Scientist: The target is a bacterial DUF4143 domain-containing protein, possibly just one domain: MFDLGVINALCRRLEAEPVRGTNLYGRLFERFIILEIYRLNRYSEKDWPMFYWRTSQGAEVDIVLETRREILGVEIKSKGQIRPSDLRGLYSFLGDYKGSRGICITTSDRPYEVNGIECLPWQEFFQKFFP

The starting design is a 94-residue minibinder: PELEPFTVADLMELMLEAFEEAIEATIDVLDEKDSKKDDDDDEDRERLRVHEKIFAAVLELAARVMDALSDEDDDPDEFIAIIDRFFRRFERLR

The predicted pose of the binder on its target:
């Protein structure tokens, strides 16, 4: 678990300036999480195949991980409070891939659930899947 | 099908986008400090330090991703040249 200071700084910036600059810091947060997932996947030698998912109708999931037990659809949101509307891509993915699991990585302090989707703080996501 | 494998090119694009956004954020902070009024400069300096840390961490993460990508299917010299071009651009901003 390397260099949590950058992700922490991004989270503080998002909290301090929620109206202006949030698109920029939010996009940086999402990219950092994706790159860190890739790095830890290779470093841990799990080497789970990674995909992104997109339909012709515009539904998207940021990352799909094919673990040895299940297929994970992973959405990344640079905010703590997730609404069902934020998870439309995951719901669409779960409908197409029966038996898959949906996770939303968030900046919240505690894990919670929104309509069957597990919303995890980014620290807990990494601790759970890349211990 | 709708599942698209995450390729080396996708990771490079993500890294380049992160560099570009970090550069844009740094430029925005510098433009806000175009005035020579020095009232309460500690807050402005802290914001600039945060952006510098973000940019440095993007560079470090990119280097670690490049280490993880080193295999026979990639052209490492071409990746290094692209990353080096972006590092040089960042150093000109500092």
């Amino acid at each position: 678990m390397f260099d949590l200071g950058v992700i922490n700084a991004l989270c503080r910036r998002l909290e301090a300036e929620p109206v202006r600059g949030t698109n920029l810091y939010g996009r940086l947060f999402e990219r950092f999480i994706i790159l860190e997932i890739y790095r830890l996947n290779r470093y841990s030698e799990k080497d789970w195949p990674m995909f992104y998912w997109r339909t012709s109708q515009g539904a998207e999931v940021d990352i799909v991980l094919e673990t040895r037990r299940e297929i994970l659809g992973v959405e990344i949101k640079s905010k703590g409070q997730i609404r069902p509307s934020d998870l439309r891509g995951l719901y669409s993915f779960l409908g197409d891939y029966k038996g898959s699991r949906g996770i939303c990585i968030t900046t919240s302090d505690r894990p919670y659930e929104v309509n069957g989707i597990e919303c995890l703080p980014w620290q807990e996501f990494f601790q759970k899947f890349f211990p | 099908p709708e599942l698209e494998p995450f390729t080396v090119a996708d990771l490079m694009e993500l890294m380049l986008e992160a560099f570009e956004e970090a550069i844009e954020a740094t430029i925005d902070v510098l433009d806000e400090k175009d005035s020579k009024k020095d009232d309460d400069d500690d807050e402005d300096r802290e914001r600039l330090r945060v952006h510098e840390k973000i940019f440095a961490a993007v560079l470090e993460l990119a280097a670690r991703v490049m280490d993880a990508l080193s295999d026979e299917d990639d052209d490492p010299d071409e990746f290094i040249a692209i990353i080096d071009r972006f590092f040089r651009r960042f150093e000109r901003l500092r």

What does the site look like?

Colleague: The target's helices present hydrophobic and aromatic residues, including L28, F32, L35 and Y38, among arginines such as R27, R31, R39 and R42. Nearby, M50 to T55 form a strand. All structures and binding effects here are computed rather than measured, and would need checking by experiment. Each trial edits the best design so far, the parent.

Scientist: The first trial makes F6→Y in a loop, L11→V in helix 1 and F87→Y in helix 3. The starting design has no reliable placement, so its contacts are unknown. What happens?

Colleague: It is a predicted gain, and becomes the parent. Y6 nestles against target I34, M50, F51 and Y52, pairs backbones with M50 and hydrogen-bonds to the backbone of D62. V11 meets target Y38, while Y87 has no lasting contact. The tyrosine plausibly anchors the binder, though no edit is isolated.

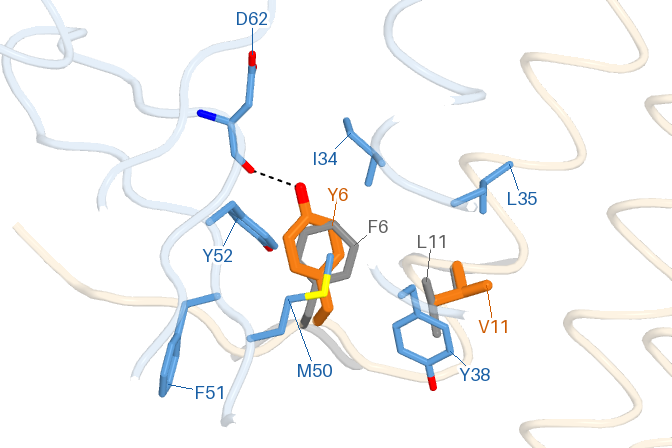
F6→Y and L11→V by target I34, Y38, M50, Y52 and D62, with old side chains gray, new ones orange and target residues blue. Each close-up shows one of several predicted models, with close polar atoms joined by dashes; some don't hold up in repeat predictions, and the text doesn't count them.

Scientist: What about E4→I with L69→G? In the binder's strand, E4 pairs backbones with target Y52 and rests against it; L69, in helix 2, touches target Y38.

Colleague: The prediction is about level, so the parent stays. I4 keeps the same contacts, G69 only grazes target Y38 and R42, and binder A68 leaves R42. Backbone pairing probably tolerates different side chains.

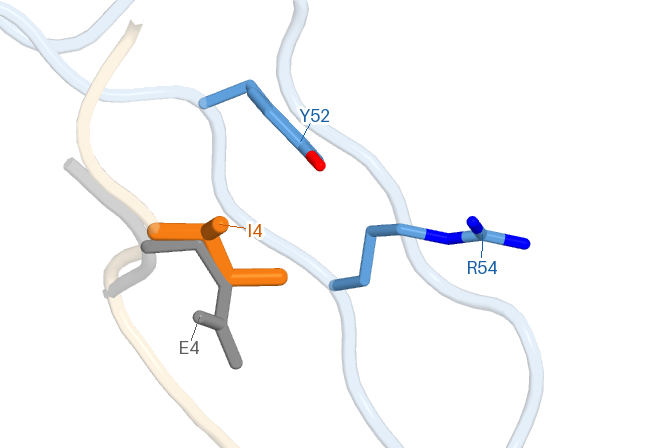
E4→I beside target Y52 and R54.

Scientist: And E4→G, beside target Y52, with V58→I, where helix 2 touches target F32?

Colleague: No real change is expected, and neither edit is kept. G4 retains the backbone bond without the packing, and I58 still meets target F32. The side chain at position 4 looks dispensable.

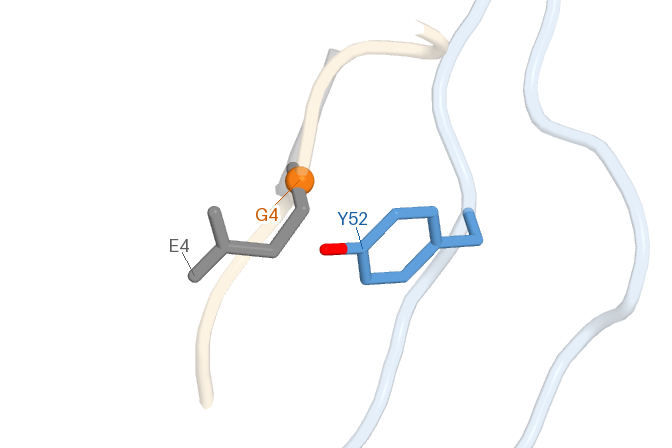
E4→G beside target Y52.

Scientist: Next are E21→D and L61→Q. E21, in helix 1, touches target L24, R27 and L28 and forms salt bridges with R27 and R31. L61, in helix 2, lies against target F2, F32 and L35.

Colleague: This pair is expected to help, and is carried forward. The shorter D21 keeps the bridges and touches target L24. Q61 keeps leucine's neighbours and adds a hydrogen bond to the backbone of target F32, although binder R64 and A68 lose some packing. An amide can bond where leucine cannot, but either edit could be responsible.

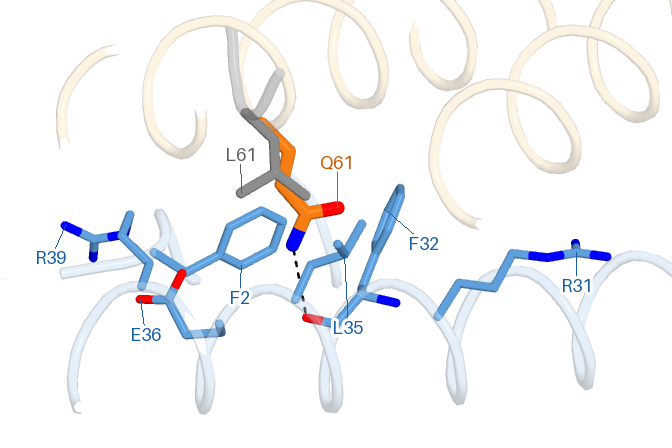
L61→Q among target F2, F32 and L35.

Scientist: How do L14→F and H51→F fare? L14, in helix 1, contacts target I34 and L35; H51, in helix 2, brushes target L24.

Colleague: They bring a large predicted loss. F14 has the same partners and F51 reaches target Y25, but Q61 loses its hydrogen bond. Binder E24 gains a bridge to target R27, while binder E32 nears the like-charged target E17. The rings may shift how the helices sit.

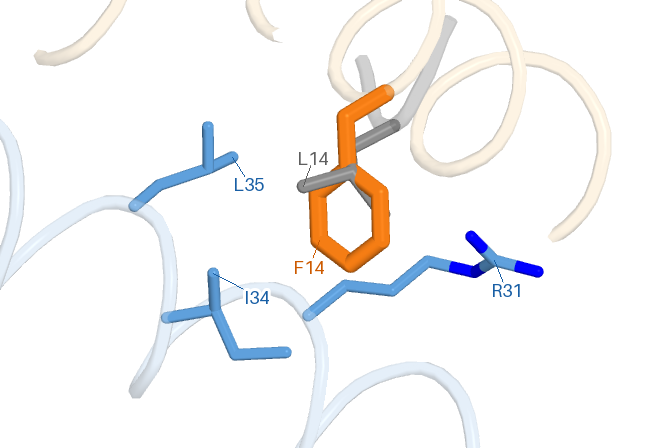
L14→F near target R31, I34 and L35.

Scientist: Take E4→I, R64→Y and L69→S. E4 and L69 touch target Y52 and Y38 respectively. R64, in helix 2, bonds to the backbone of target M1 and sits near the positive R39.

Colleague: Together they are expected to hurt. I4 preserves its contacts, Y64 lies against target R39 and Y43, and S69 hydrogen-bonds to target Y38. However, Q61's hydrogen bond disappears, and binder E2 and L14 lose packing, which may outweigh the additions.

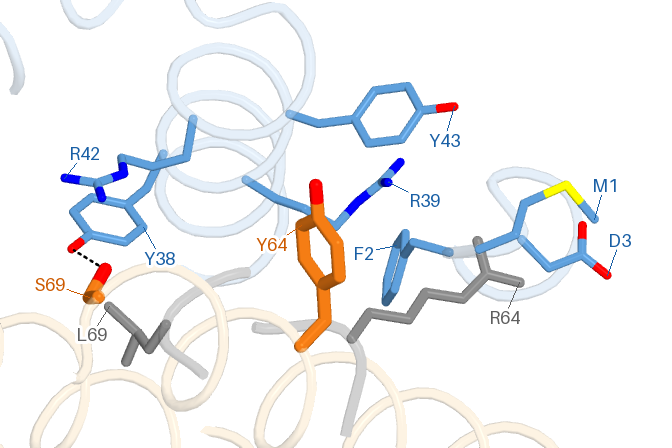
R64→Y and L69→S near target M1, Y38, R39 and Y43.

Scientist: What of E2→L and Q61→R? E2, in the strand, pairs backbones with target R54, touches W53 and T55, and lies near the acidic D96. Q61 has its packing and its bond to target F32.

Colleague: A loss is predicted. L2 keeps the strand contacts, but R61 gives up glutamine's partners to lie against target R39. The missing bond and the adjacent positive charges are plausible causes.

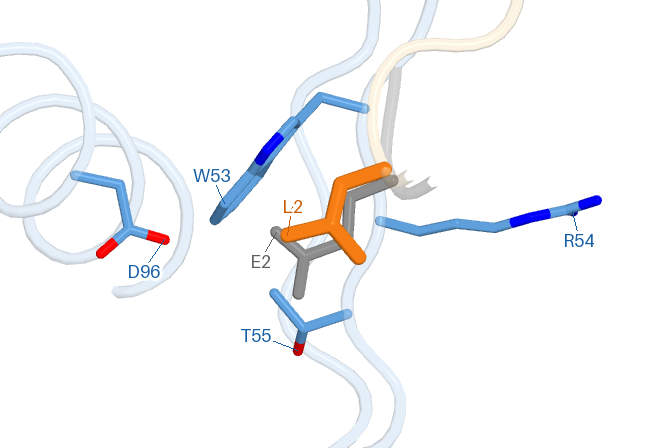
E2→L by target W53, R54, T55 and D96.

Scientist: Suppose E4→D, at target Y52, accompanies Q61→F, at target F2, F32 and L35?

Colleague: That is also expected to hurt. D4 holds only the backbone pairing. F61 touches target L35 and R39, but its ring cannot donate glutamine's hydrogen bond, which may be the cost.

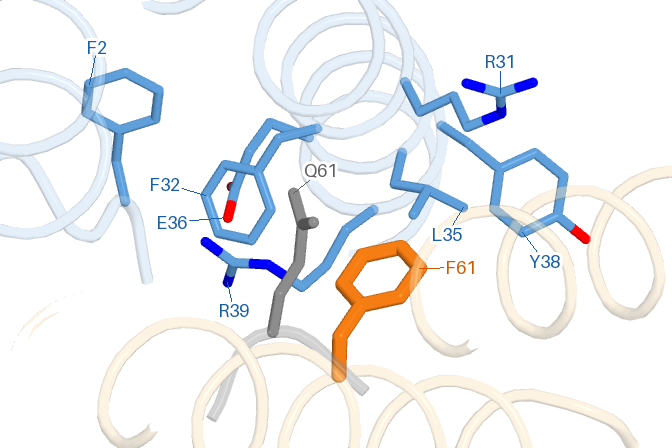
Q61→F among target F2, F32, L35 and R39.

Scientist: Now consider A25→L and I54→Y. A25, in helix 1, skims target L24; I54, in helix 2, rests on target L10.

Colleague: The result is a predicted loss. L25 reaches target L24 and Y25, and Y54 contacts target V6, A9 and L10, bonding to the backbones of A9 and L10. These richer contacts do not explain the outcome.

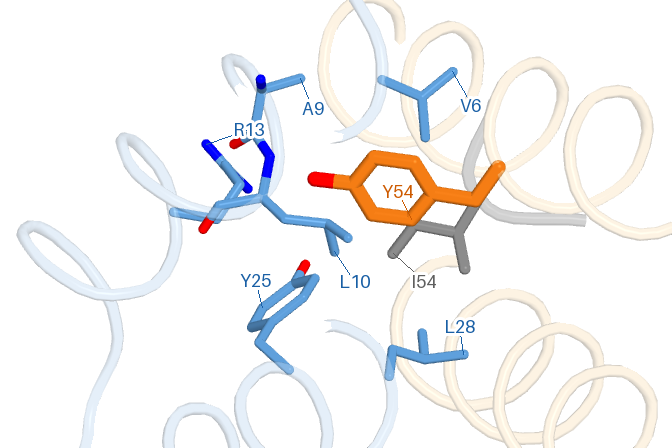
I54→Y near target V6, A9 and L10.

Scientist: And L69→K with E72→W? L69 leans on target Y38, and loop residue E72 forms a salt bridge with target R42.

Colleague: Expect them to hurt. K69 only skims target Y38 and R42, and W72 finds no stable partner. Removing an acid and adding a positive charge probably suits this arginine-bearing patch poorly.

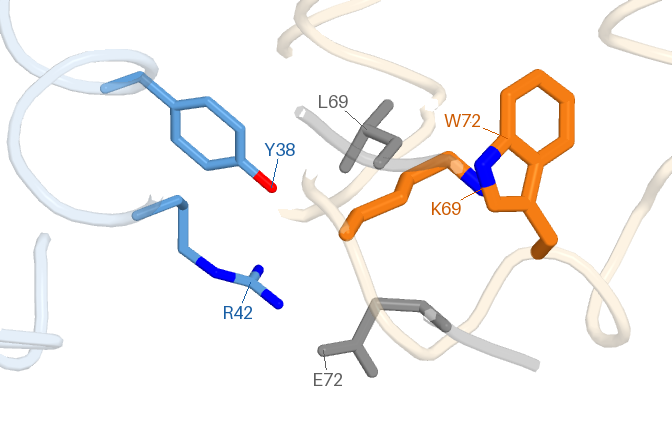
L69→K and E72→W by target Y38 and R42.

Scientist: What about P5→I, A25→L and Q61→W? P5, in the strand, touches target F51, A25 grazes target L24, and Q61 bonds to target F32.

Colleague: They give a predicted loss. I5 keeps target F51, L25 rests on target L24, and W61 meets target F32 and L35 without the hydrogen bond. That fits a preference for glutamine, though the other edits may contribute.

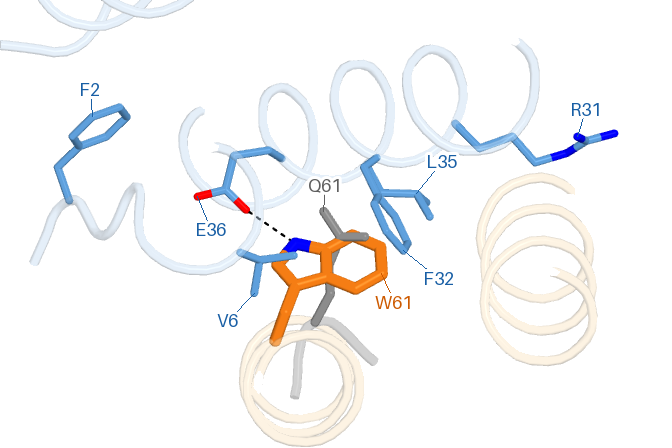
Q61→W among target F2, F32 and L35.

Scientist: Then come Y6→D and Q61→E. Y6 sits against target I34 and M50 to Y52, and Q61 against target F2, F32 and L35.

Colleague: The predicted loss is large, and the binder can no longer be placed reliably. Presumably aspartate suits the hydrophobic patch poorly, and glutamate cannot donate to a backbone carbonyl, but their effects cannot be separated.

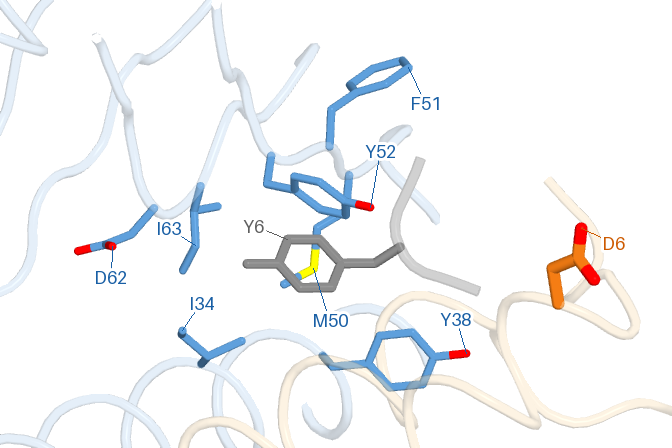
Y6→D, laid onto the parent's pose, near target I34, M50, F51, Y52 and D62.

Scientist: How about E4→G, A18→D, I80→Y and R92→M? E4 pairs with target Y52, and A18, in helix 1, brushes target L28 and R31. I80 and R92, in helix 3, have no persistent target contact.

Colleague: This set is expected to help and becomes the parent. D18 lies against target R31 and forms a salt bridge with it. G4 keeps the pairing, Y80 and M92 remain uninvolved, and binder V58 leaves target F32. The bridge is an attractive explanation, since E4→G was in a neutral trial earlier, but it is not isolated.

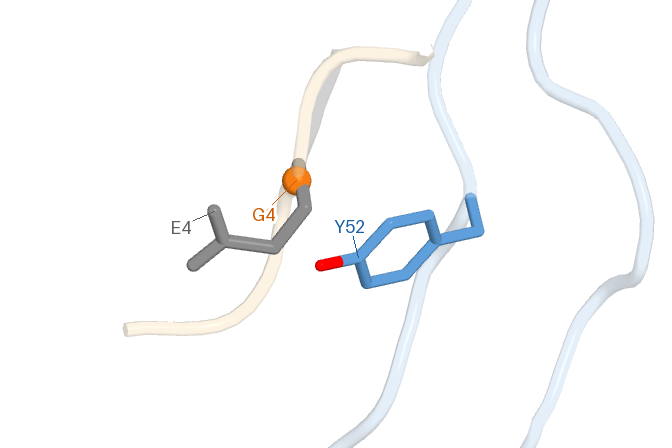
E4→G next to target Y52.

Scientist: Consider E2→K, K53→R and D71→P. E2 now only pairs backbones with target R54. K53, in helix 2, grazes target V6, and loop residue D71 grazes target R42.

Colleague: They are expected to hurt badly. K2 keeps the pairing, R53 and P71 make no lasting contact, and E72 loses its bridge to target R42. Proline may reshape that loop, and a more positive binder may suit the target's arginines less.

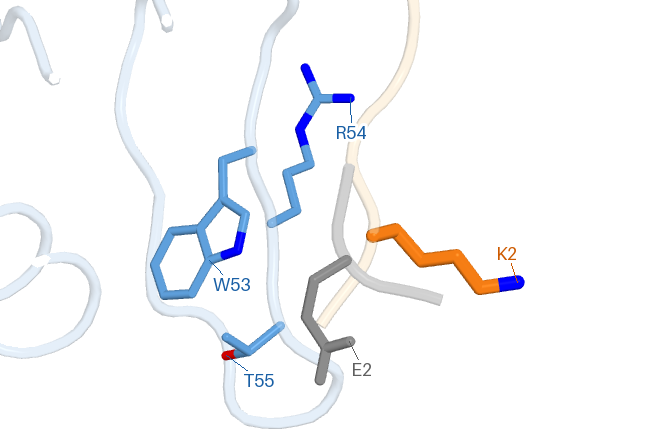
E2→K beside target W53, R54 and T55.

Scientist: What do D10→E and D21→L do in helix 1? D10 lightly touches target Y52; D21 contacts target L24 and bridges R27 and R31.

Colleague: The prediction is a loss. E10 settles against target Y52 and L21 against target R27 and L28, but the salt bridges from position 21 vanish. Hydrophobic contact seems a poor substitute for a polar partner there.

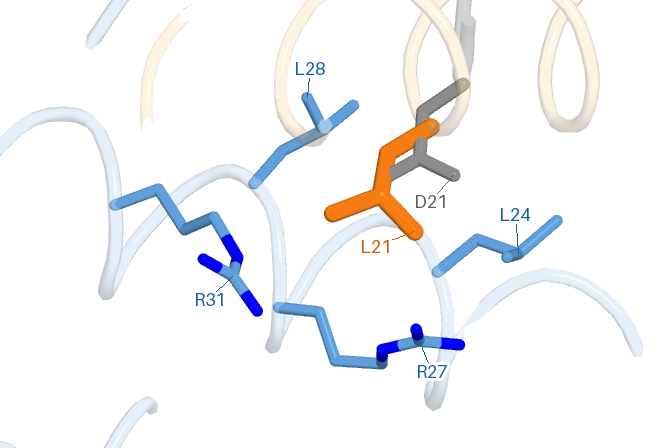
D21→L among target L24, R27, L28 and R31.

Scientist: And E2→H with A22→V? E2 has its backbone bond to target R54, while A22, in helix 1, has no regular target partner.

Colleague: Here there is a predicted gain, and both edits join the parent. H2 preserves the bond and V22 reaches target L28, although binder R47 and A68 lose contacts with target R13 and R42. Valine may fill a small hydrophobic gap, but histidine could also matter.

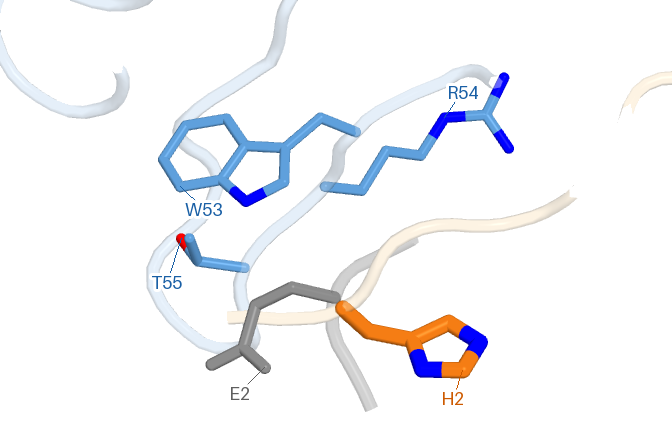
E2→H beside target W53, R54 and T55.

Scientist: What happens with H2→D and D21→Q? H2 pairs with target R54, and D21 bridges target R27 and R31.

Colleague: Predicted binding is essentially unchanged, so the parent stays. D2 keeps the pairing and adds contact with target W53 to T55, though near the acidic D96. Q21 touches target L24 and hydrogen-bonds to R31, and binder R47 bridges to target E17. These additions may offset the lost bridges.

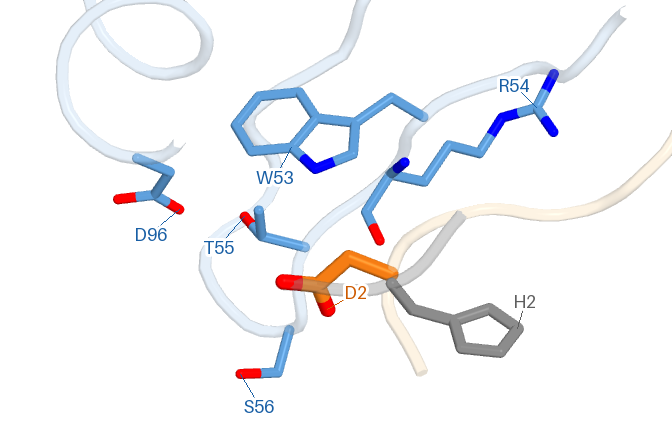
H2→D near target W53, R54, T55 and D96.

Scientist: Which design comes out best overall?

Colleague: The one carrying E2→H, E4→G, F6→Y, L11→V, A18→D, E21→D, A22→V, L61→Q, I80→Y, F87→Y and R92→M. It has a confidently modelled interface and a large predicted gain over the start: PHLGPYTVADVMELMLEDFEDVIEATIDVLDEKDSKKDDDDDEDRERLRVHEKIFAAVLEQAARVMDALSDEDDDPDEFYAIIDRFYRRFEMLR

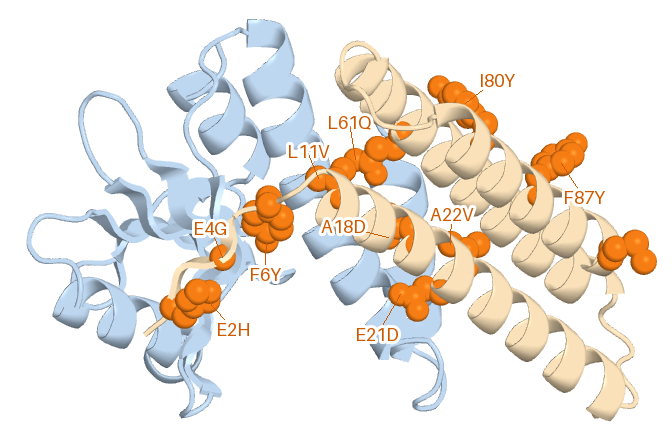
The final complex, with the target pale blue, the binder pale orange and side chains that differ from the start as orange spheres.

Scientist: So what does this target want from a binder?

Colleague: The predictions favor a short strand whose positions 2 and 4 pair with the backbones of target R54 and Y52, a pairing that survives varied side chains. L3 and P5 cover target F51, and tyrosine at 6 combines aromatic packing with hydrogen bonding.

Along the helices, they favor moderately sized hydrophobic residues: V11 and L69 on target Y38, L14, M15 and V65 on target L35, V22 on target L28, and I54 on target L10. Glutamine is preferred at 61, apparently because it both packs and bonds to the backbone of target F32.

The target's arginines are best matched by acids: binder E17, D18 and D21 around target R31 and R27, E32 at target R20, and E72 at target R42. Polar glutamine also appears tolerable at 21.

The predictions argue against aspartate at 6, charged or aromatic residues at 61, leucine at 21, large rings at 14, 51 or 54, and disrupting the bridge from E72. Because every trial combines edits, these preferences remain inferences, and extra contacts alone do not ensure a predicted gain.